The target was the replicative helicase inhibitor G39P N-terminal domain-containing protein from Paenibacillus.

Target sequence: MTEQEMDEFTTALVERYVDIQKFASVNSELLNIWDEVIDTLPPEIKGDFQEKYNRRIREGACEKARFKQARR

Starting antibody Fv, numbered sequentially along each chain: VH: EVQLVESGAEVKKPGSSVKVSCKASGGTGRISLYSWVRQAPGQGLEWMGRILSQFSITRYAQKFQGRVTITADESTSTAYMELSSLRSEDTAVYYCARISFSFPHGATRYWGQGTTVTVSS VL: QSALTQPASVSGSLGQSVTISCTGTSSDVENLERLSWYQQHPGKAPNLMIYDSNRRSGVSNRFSGSKSGNTASLTISGLQAEDEADYYCSSRAIDGTRVFGGGTKLTVL

Predicted complex (target, then binder):
Amino acid sequence: MTEQEMDEFTTALVERYVDIQKFASVNSELLNIWDEVIDTLPPEIKGDFQEKYNRRIREGACEKARFKQARR
Amino acid sequence: EVQLVESGAEVKKPGSSVKVSCKASGGTGRISLYSWVRQAPGQGLEWMGRILSQFSITRYAQKFQGRVTITADESTSTAYMELSSLRSEDTAVYYCARISFSFPHGATRYWGQGTTVTVSS
Amino acid sequence: QSALTQPASVSGSLGQSVTISCTGTSSDVENLERLSWYQQHPGKAPNLMIYDSNRRSGVSNRFSGSKSGNTASLTISGLQAEDEADYYCSSRAIDGTRVFGGGTKLTVL
């Protein structure tokens, strides 16, 4: 897999994982399935996924904090 | 309508190998994950391994490392589990499971009904 | 010998509650990561009920899962005849594989 293919794959994977958390509001079967997929990824790809996911979550936490302050 | 059809029951002698197939009908996606779990008569479930077919990457339980080989053929939507050097304690029902994705954000794991493998002399 | 220890059997009367325990006994599973519960009726494939303390869609709210330390619990309230089955916990191991507990037979009296 090329670096470009890996980047495109992990970027799409992160966005879908984030979207599931927003829409499903917790679907245990869906979470189970995605966790197994992530756990099976080759180490290099899993590392790139985790880095992007952690960054995306940090951005979301910052947005929630600003939103919470603005509503008061 | 996703169905998983496992190959038929098998009777094997000690020391031989068995290869169980698991064919999915319907459901296509970029990600195909197959898992194998077995259950000896009157015993609990044992996780054997799984394959992410897009990368041909497997994870095996340590107990089966060296004896199990899990493969997949994307052109036929079929996974295979081969267990070598069979012993009587390998007598079990072998279940396969596969993820089926549905648009936009659905995913479900489907199970086969199991393949009975009997190892006896 | 599973690294997740469950009682071999539990029983309860119709309408009562029962709790099935699952304890991680090795470093590979002691954190009970992504701990799940499966139900299996005779002759059937296992069926996921709870993953990481969340019920699978369509599973009755009579089933609940909790975790404290290295022990997880499945509680079934308002026992019904169809709840009679084998129950397995399963945990993610640190190497990314999965482990099943030895299973618990639930008898409804």
């Amino acid at each position: 897999m090329t670096e470009q293919e890996m980047d495109e794959f992990t970027t799409a994977l992160v966005e879908r994982y984030v979207d599931i958390q927003k829409f499903a509001s917790v679907n245990s079967e869906l979470l189970n399935i995605w966790d197994e997929v992530i756990d099976t990824l080759p180490p290099e790809i899993k590392g790139d996924f985790q880095e992007k996911y952690n960054r995306r979550i940090r951005e979301g936490a910052c947005e929630k904090a600003r939103f919470k302050q603005a509503r008061r | 309508e996703v169905q998983l059809v496992e190959s038929g029951a098998e009777v094997k002698k000690p020391g031989s190998s068995v290869k169980v197939s698991c064919k999915a009908s319907g459901g296509t996606g970029r990600i195909s994950l197959y898992s194998w779990v077995r259950q000896a008569p009157g015993q609990g479930l044992e996780w054997m391994g799984r394959i992410l077919s897009q990368f041909s990457i497997t994870r095996y339980a340590q107990k089966f490392q060296g004896r199990v080989t899990i493969t997949a053929d994307e052109s036929t939507s079929t996974a295979y589990m081969e267990l070598s050097s069979l012993r009587s304690e390998d007598t079990a029902v072998y279940y396969c499971a596969r993820i089926s994705f549905s648009f936009p954000h659905g995913a479900t794991r489907y199970w086969g009904q199991g393949t009975t493998v009997t190892v006896s002399s | 010998q599973s690294a997740l220890t469950q009682p071999a059997s539990v029983s309860g009367s119709l309408g009562q509650s029962v709790t099935i325990s699952c304890t991680g006994t090795s470093s590979d599973v002691e954190n009970l990561e992504r701990l799940s519960w499966y139900q299996q009726h005779p002759g059937k494939a296992p069926n996921l009920m709870i993953y990481d303390s969340n019920r699978r869609s369509g599973v009755s709210n009579r089933f609940s899962g909790s975790k404290s330390g290295n022990t997880a619990s499945l509680t079934i309230s308002g026992l019904q005849a169809e709840d009679e089955a084998d129950y397995y916990c399963s945990s993610r191991a640190i190497d990314g594989t999965r482990v099943f507990g030895g299973g618990t037979k639930l008898t409804v009296l």

All structures and binding effects described here were predicted by computation, not measured.

## Mutant 1

In predicted binding, heavy-chain Leu33 to Trp, in CDR-H1, was a step backward from the starting template. Leucine had rested against target Glu36 and Thr40. The mutant could not be placed reliably, so crowding by the larger ring was only a possible cause.

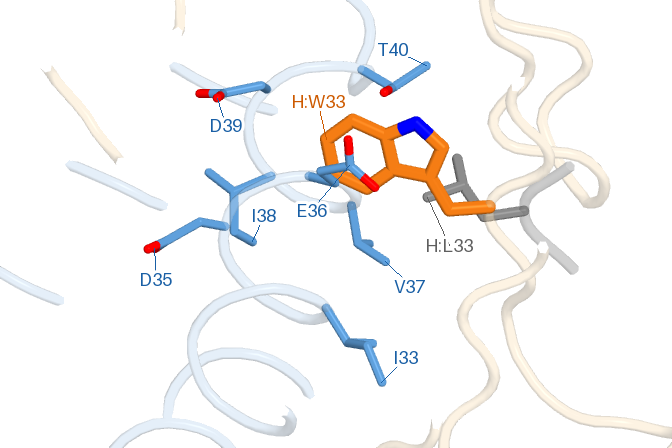
Heavy-chain Leu33 to Trp, overlaid on the template pose, with the old side chain gray, the new orange, and target residues including Glu36 and Thr40 blue. Dashes in these pictures mark polar contacts in a single prediction; the text follows the consensus of the predictions, so the two can differ.

## Mutant 2

For light-chain Arg92 to Tyr, in CDR-L3, modelled binding showed a loss relative to the template. Arginine had formed a salt bridge with target Asp39. Losing that charge pair probably outweighed any relief of repulsion from target Lys46, though the new pose was uncertain.

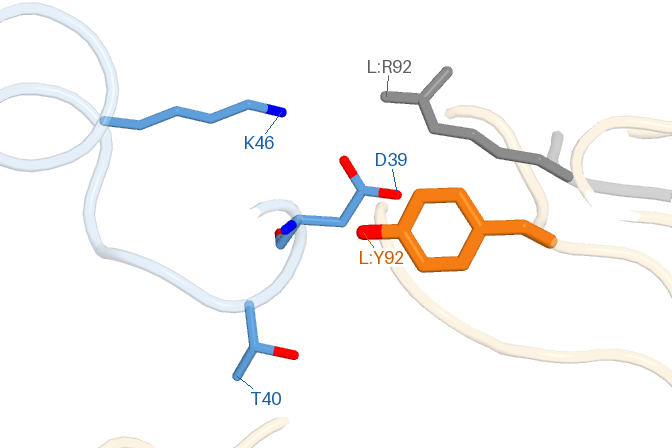
Light-chain Arg92 to Tyr, with target Asp39, Thr40 and Lys46.

## Mutant 3

In silico, heavy-chain Ser35 to Thr, in CDR-H1, left affinity about the same. Both small hydroxyl side chains only grazed target Glu36, and the template was kept.

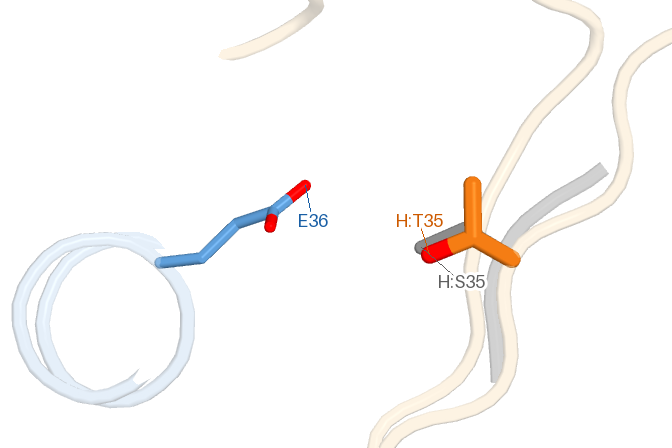
Heavy-chain Ser35 to Thr, with target Glu36.

## Mutant 4

Under heavy-chain Pro104 to Asp in CDR-H3 and light-chain Arg34 to Tyr in CDR-L1, predicted affinity rose sharply. Proline had made no steady contact, whereas aspartate brushed the oppositely charged target Arg16. Tyrosine gave up a salt bridge with target Asp35 but lay against both that residue and Asp39. Neither substitution could be credited alone, and both entered the template.

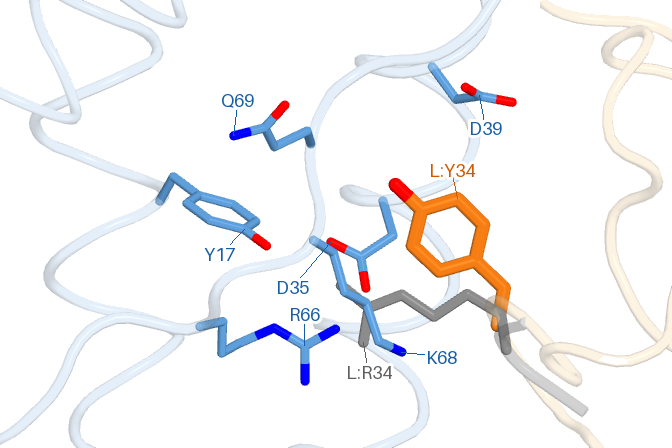
Light-chain Arg34 to Tyr, with target residues including Asp35 and Asp39.

## Mutant 5

Heavy-chain His105 to Gly, in CDR-H3, was a large step backward from the template in computed binding. Histidine had held no steady contact, and glycine scarcely reached target Arg16. However, heavy-chain Phe103 lost its backbone hydrogen bond to that arginine, suggesting that glycine loosened the loop.

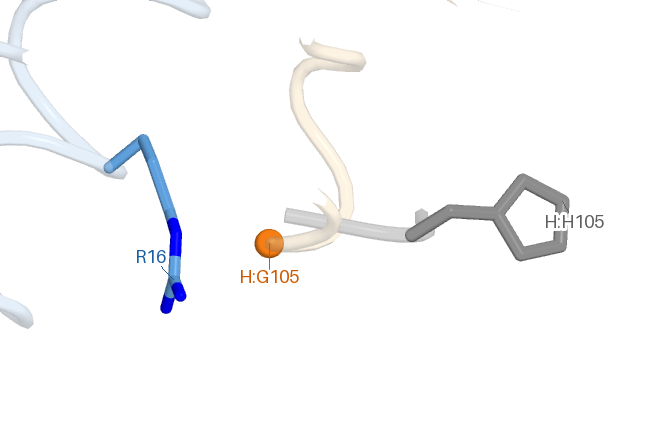
Heavy-chain His105 to Gly near target Arg16, with the template overlaid on the new pose.

## Mutant 6

Binding was modelled for heavy-chain Leu33 to Gly with light-chain Tyr34 to Asn, and the result was a heavy loss against the template. Leucine had covered target Glu36, Val37 and Thr40, and tyrosine target Asp35 and Asp39. Shrinking both plausibly stripped packing from this helix, but no dependable pose emerged.

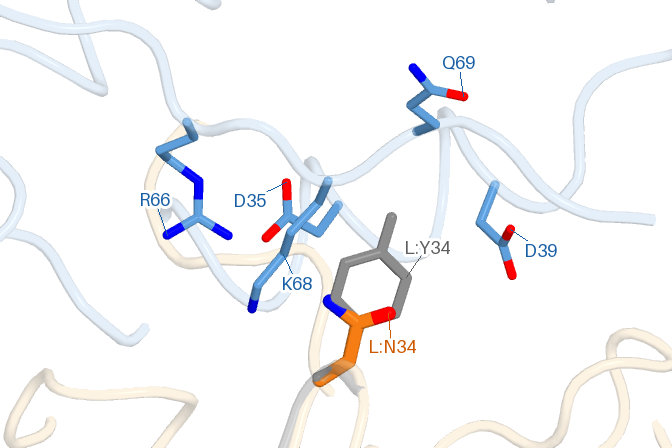
Light-chain Tyr34 to Asn, overlaid on the template pose near target Asp35 and Asp39.

## Mutant 7

Heavy-chain Phe101 to Ile, in CDR-H3, was predicted to raise affinity. Phenylalanine had touched target Leu13 and Trp34, while isoleucine nestled against target Ile33, Trp34 and Val37. The smaller, branched side chain seemed to fit this hydrophobic patch better. Heavy-chain His105 also reached target Ile20, and the substitution was carried forward.

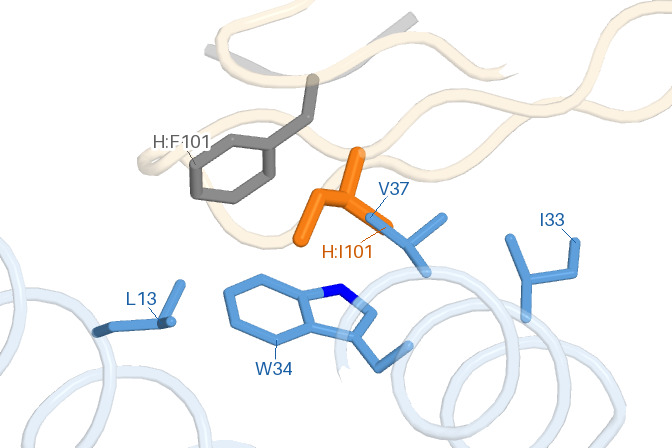
Heavy-chain Phe101 to Ile, with target Leu13, Ile33, Trp34 and Val37.

## Mutant 8

With heavy-chain Leu33 to Ile and heavy-chain Ile99 to Leu, the latter in CDR-H3, computed affinity moved upward. Position 33, which by then touched only target Thr40, added Val37. Position 99 released that valine but kept target Ile33 and Glu36. The swaps changed shape while preserving hydrophobicity, suggesting a better joint fit, and both joined the template.

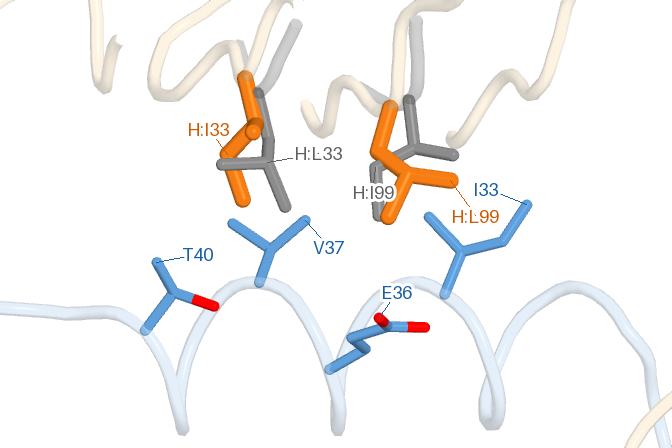
Heavy-chain Leu33 to Ile and Ile99 to Leu, with target Ile33, Glu36, Val37 and Thr40.

## Mutant 9

In predicted binding, heavy-chain Ile101 to Phe with His105 to Ser fell far behind the template. Phenylalanine traded target Ile33 for Leu13, and serine lost histidine's packing against target Arg16, Asp19 and Ile20. Both probably contributed, in unknown shares.

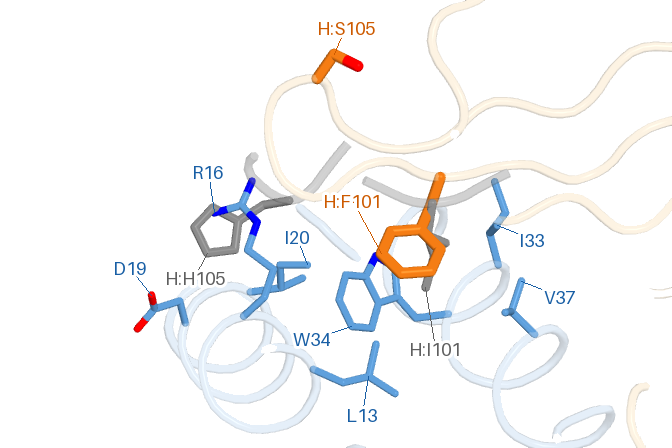
Heavy-chain Ile101 to Phe and His105 to Ser, with target residues including Leu13, Arg16, Ile20 and Ile33.

## Mutant 10

For heavy-chain Ala107 to Ser in CDR-H3 with light-chain Tyr34 to Arg, computed binding showed a loss against the template. Serine kept alanine's contact with target Ile33 and added a hydrogen bond to Trp34. Arginine formed a salt bridge with target Asp39 but lacked tyrosine's packing on Glu36 and hydrogen bond to the Asp35 backbone. The new polar contacts apparently did not repay what was lost.

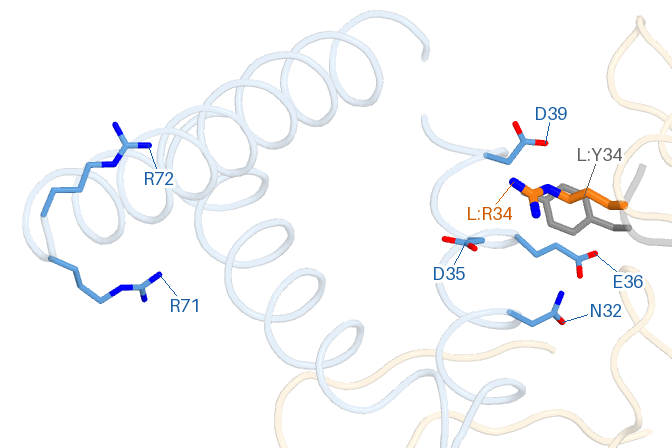
Light-chain Tyr34 to Arg, with target residues including Asp35, Glu36 and Asp39.

## Mutant 11

In silico, heavy-chain Arg109 to Met, in CDR-H3, lowered affinity far below the template's. Arginine had made a salt bridge to target Glu29, hydrogen-bonded to Asn32 and leaned on Ile33. Methionine found no lasting contact, suggesting that a long side chain was insufficient without the charged tip.

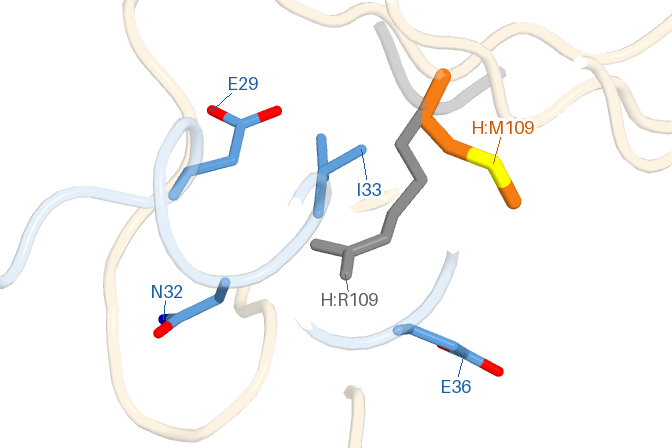
Heavy-chain Arg109 to Met, with target Glu29, Asn32, Ile33 and Glu36.

## Mutant 12

Under light-chain Arg92 to Lys, predicted affinity hardly moved, and the template kept arginine. Lysine preserved the salt bridge to target Asp39 and the hydrogen bond to Thr40, while losing the packing and backbone hydrogen bond at Asp39. Alongside the tyrosine result, this pointed to positive charge as the main requirement.

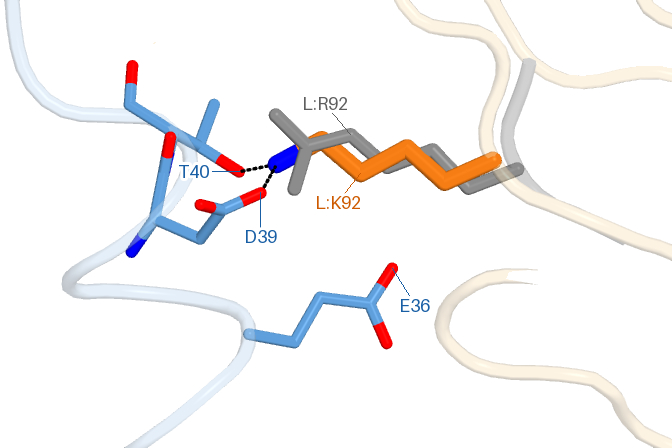
Light-chain Arg92 to Lys, with target Glu36, Asp39 and Thr40.

## Mutant 13

Heavy-chain Leu99 to Thr was a major step backward from the template in modelled binding. Leucine had sat against target Ile33 and Glu36. The shorter, more polar threonine may have left that space unfilled, though its pose was too uncertain to tell.

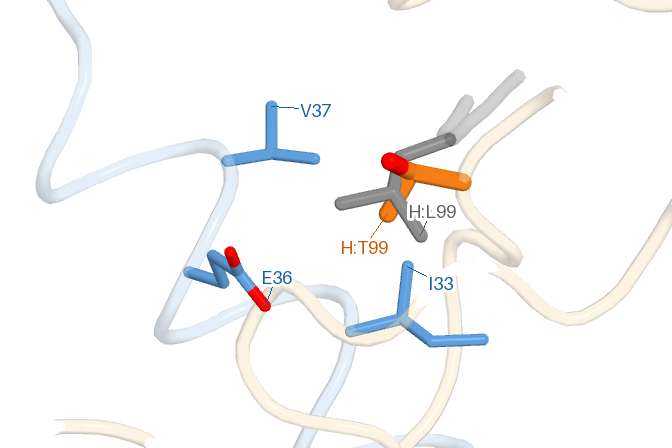
Heavy-chain Leu99 to Thr, overlaid on the template pose near target Ile33, Glu36 and Val37.

## Mutant 14

Binding was predicted for heavy-chain Ile33 to Leu with Ile101 to Phe, and the result was a large loss against the template. Both isoleucines had touched target Val37, so reverting them may have disturbed a shared fit. No reliable pose was available to confirm this.

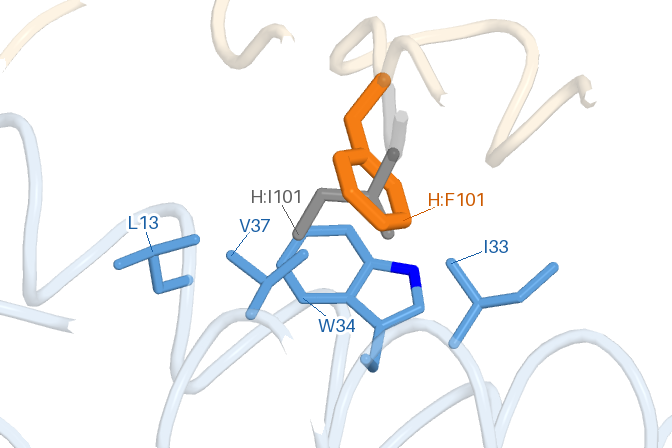
Heavy-chain Ile101 to Phe, with target Leu13, Ile33, Trp34 and Val37.

## Mutant 15

Heavy-chain Ile33 to Leu with light-chain Tyr34 to Arg was computed to lower affinity greatly from the template's. Leucine kept target Val37 and Thr40 and added Glu36. Arginine paired with target Asp35 but lost tyrosine's reach to Glu36 and Asp39. The binder shifted, and heavy-chain Ile31 and Phe55 left target Leu41, so the cost may have extended beyond the substituted sites.

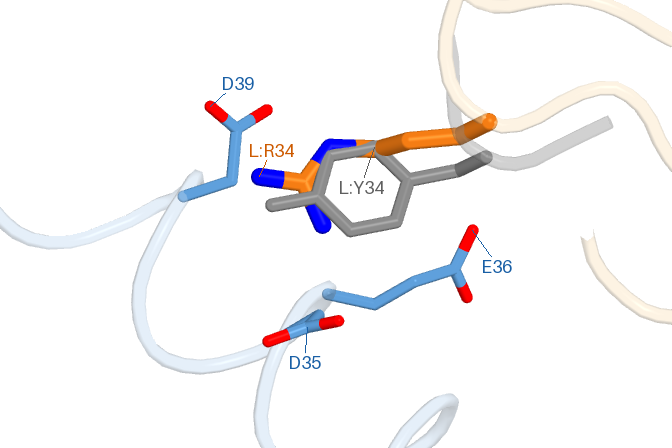
Light-chain Tyr34 to Arg near target Asp35, Glu36 and Asp39, with the template overlaid on the new pose.

## What the predictions favored

Mutant 8 was the best design, with a confidently modelled interface and far better predicted binding than the start. It carried heavy-chain Leu33 to Ile, Ile99 to Leu, Phe101 to Ile and Pro104 to Asp, plus light-chain Arg34 to Tyr.

Final sequence: VH: EVQLVESGAEVKKPGSSVKVSCKASGGTGRISIYSWVRQAPGQGLEWMGRILSQFSITRYAQKFQGRVTITADESTSTAYMELSSLRSEDTAVYYCARLSISFDHGATRYWGQGTTVTVSS VL: QSALTQPASVSGSLGQSVTISCTGTSSDVENLEYLSWYQQHPGKAPNLMIYDSNRRSGVSNRFSGSKSGNTASLTISGLQAEDEADYYCSSRAIDGTRVFGGGTKLTVL

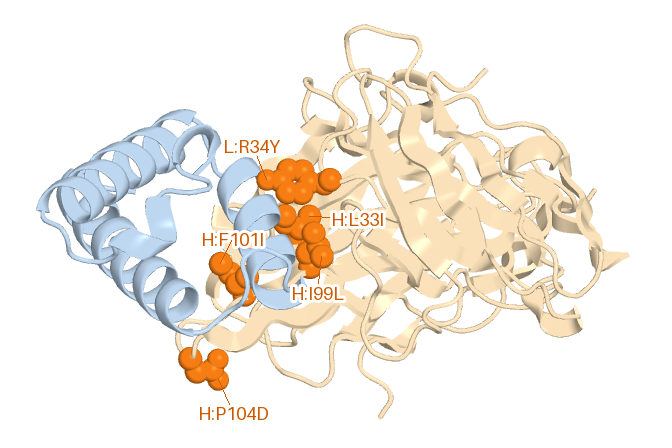
The final complex, with the target pale blue, the binder pale orange and the substituted side chains as orange spheres.

The predictions favored medium-sized aliphatic side chains against the target helix spanning Ile33 through Thr40: heavy-chain Ile33, Leu99 and Ile101, of which only the last was introduced alone. Heavy-chain Phe103 and His105 covered the helix around target Arg16, while heavy-chain Ile31 and Phe55, never varied, met target Phe9 and Leu41.

The acidic surface favored positive charge selectively: heavy-chain Arg109 at target Glu29, and arginine or lysine at light-chain 92 facing target Asp39. At light-chain 34, designs with tyrosine fared better than those with arginine, though a second substitution always accompanied the comparison.

The predictions argued against tryptophan at heavy-chain 33, threonine at 99, phenylalanine at 101 and small residues at 105, and against removing the charge from heavy-chain 109 or light-chain 92.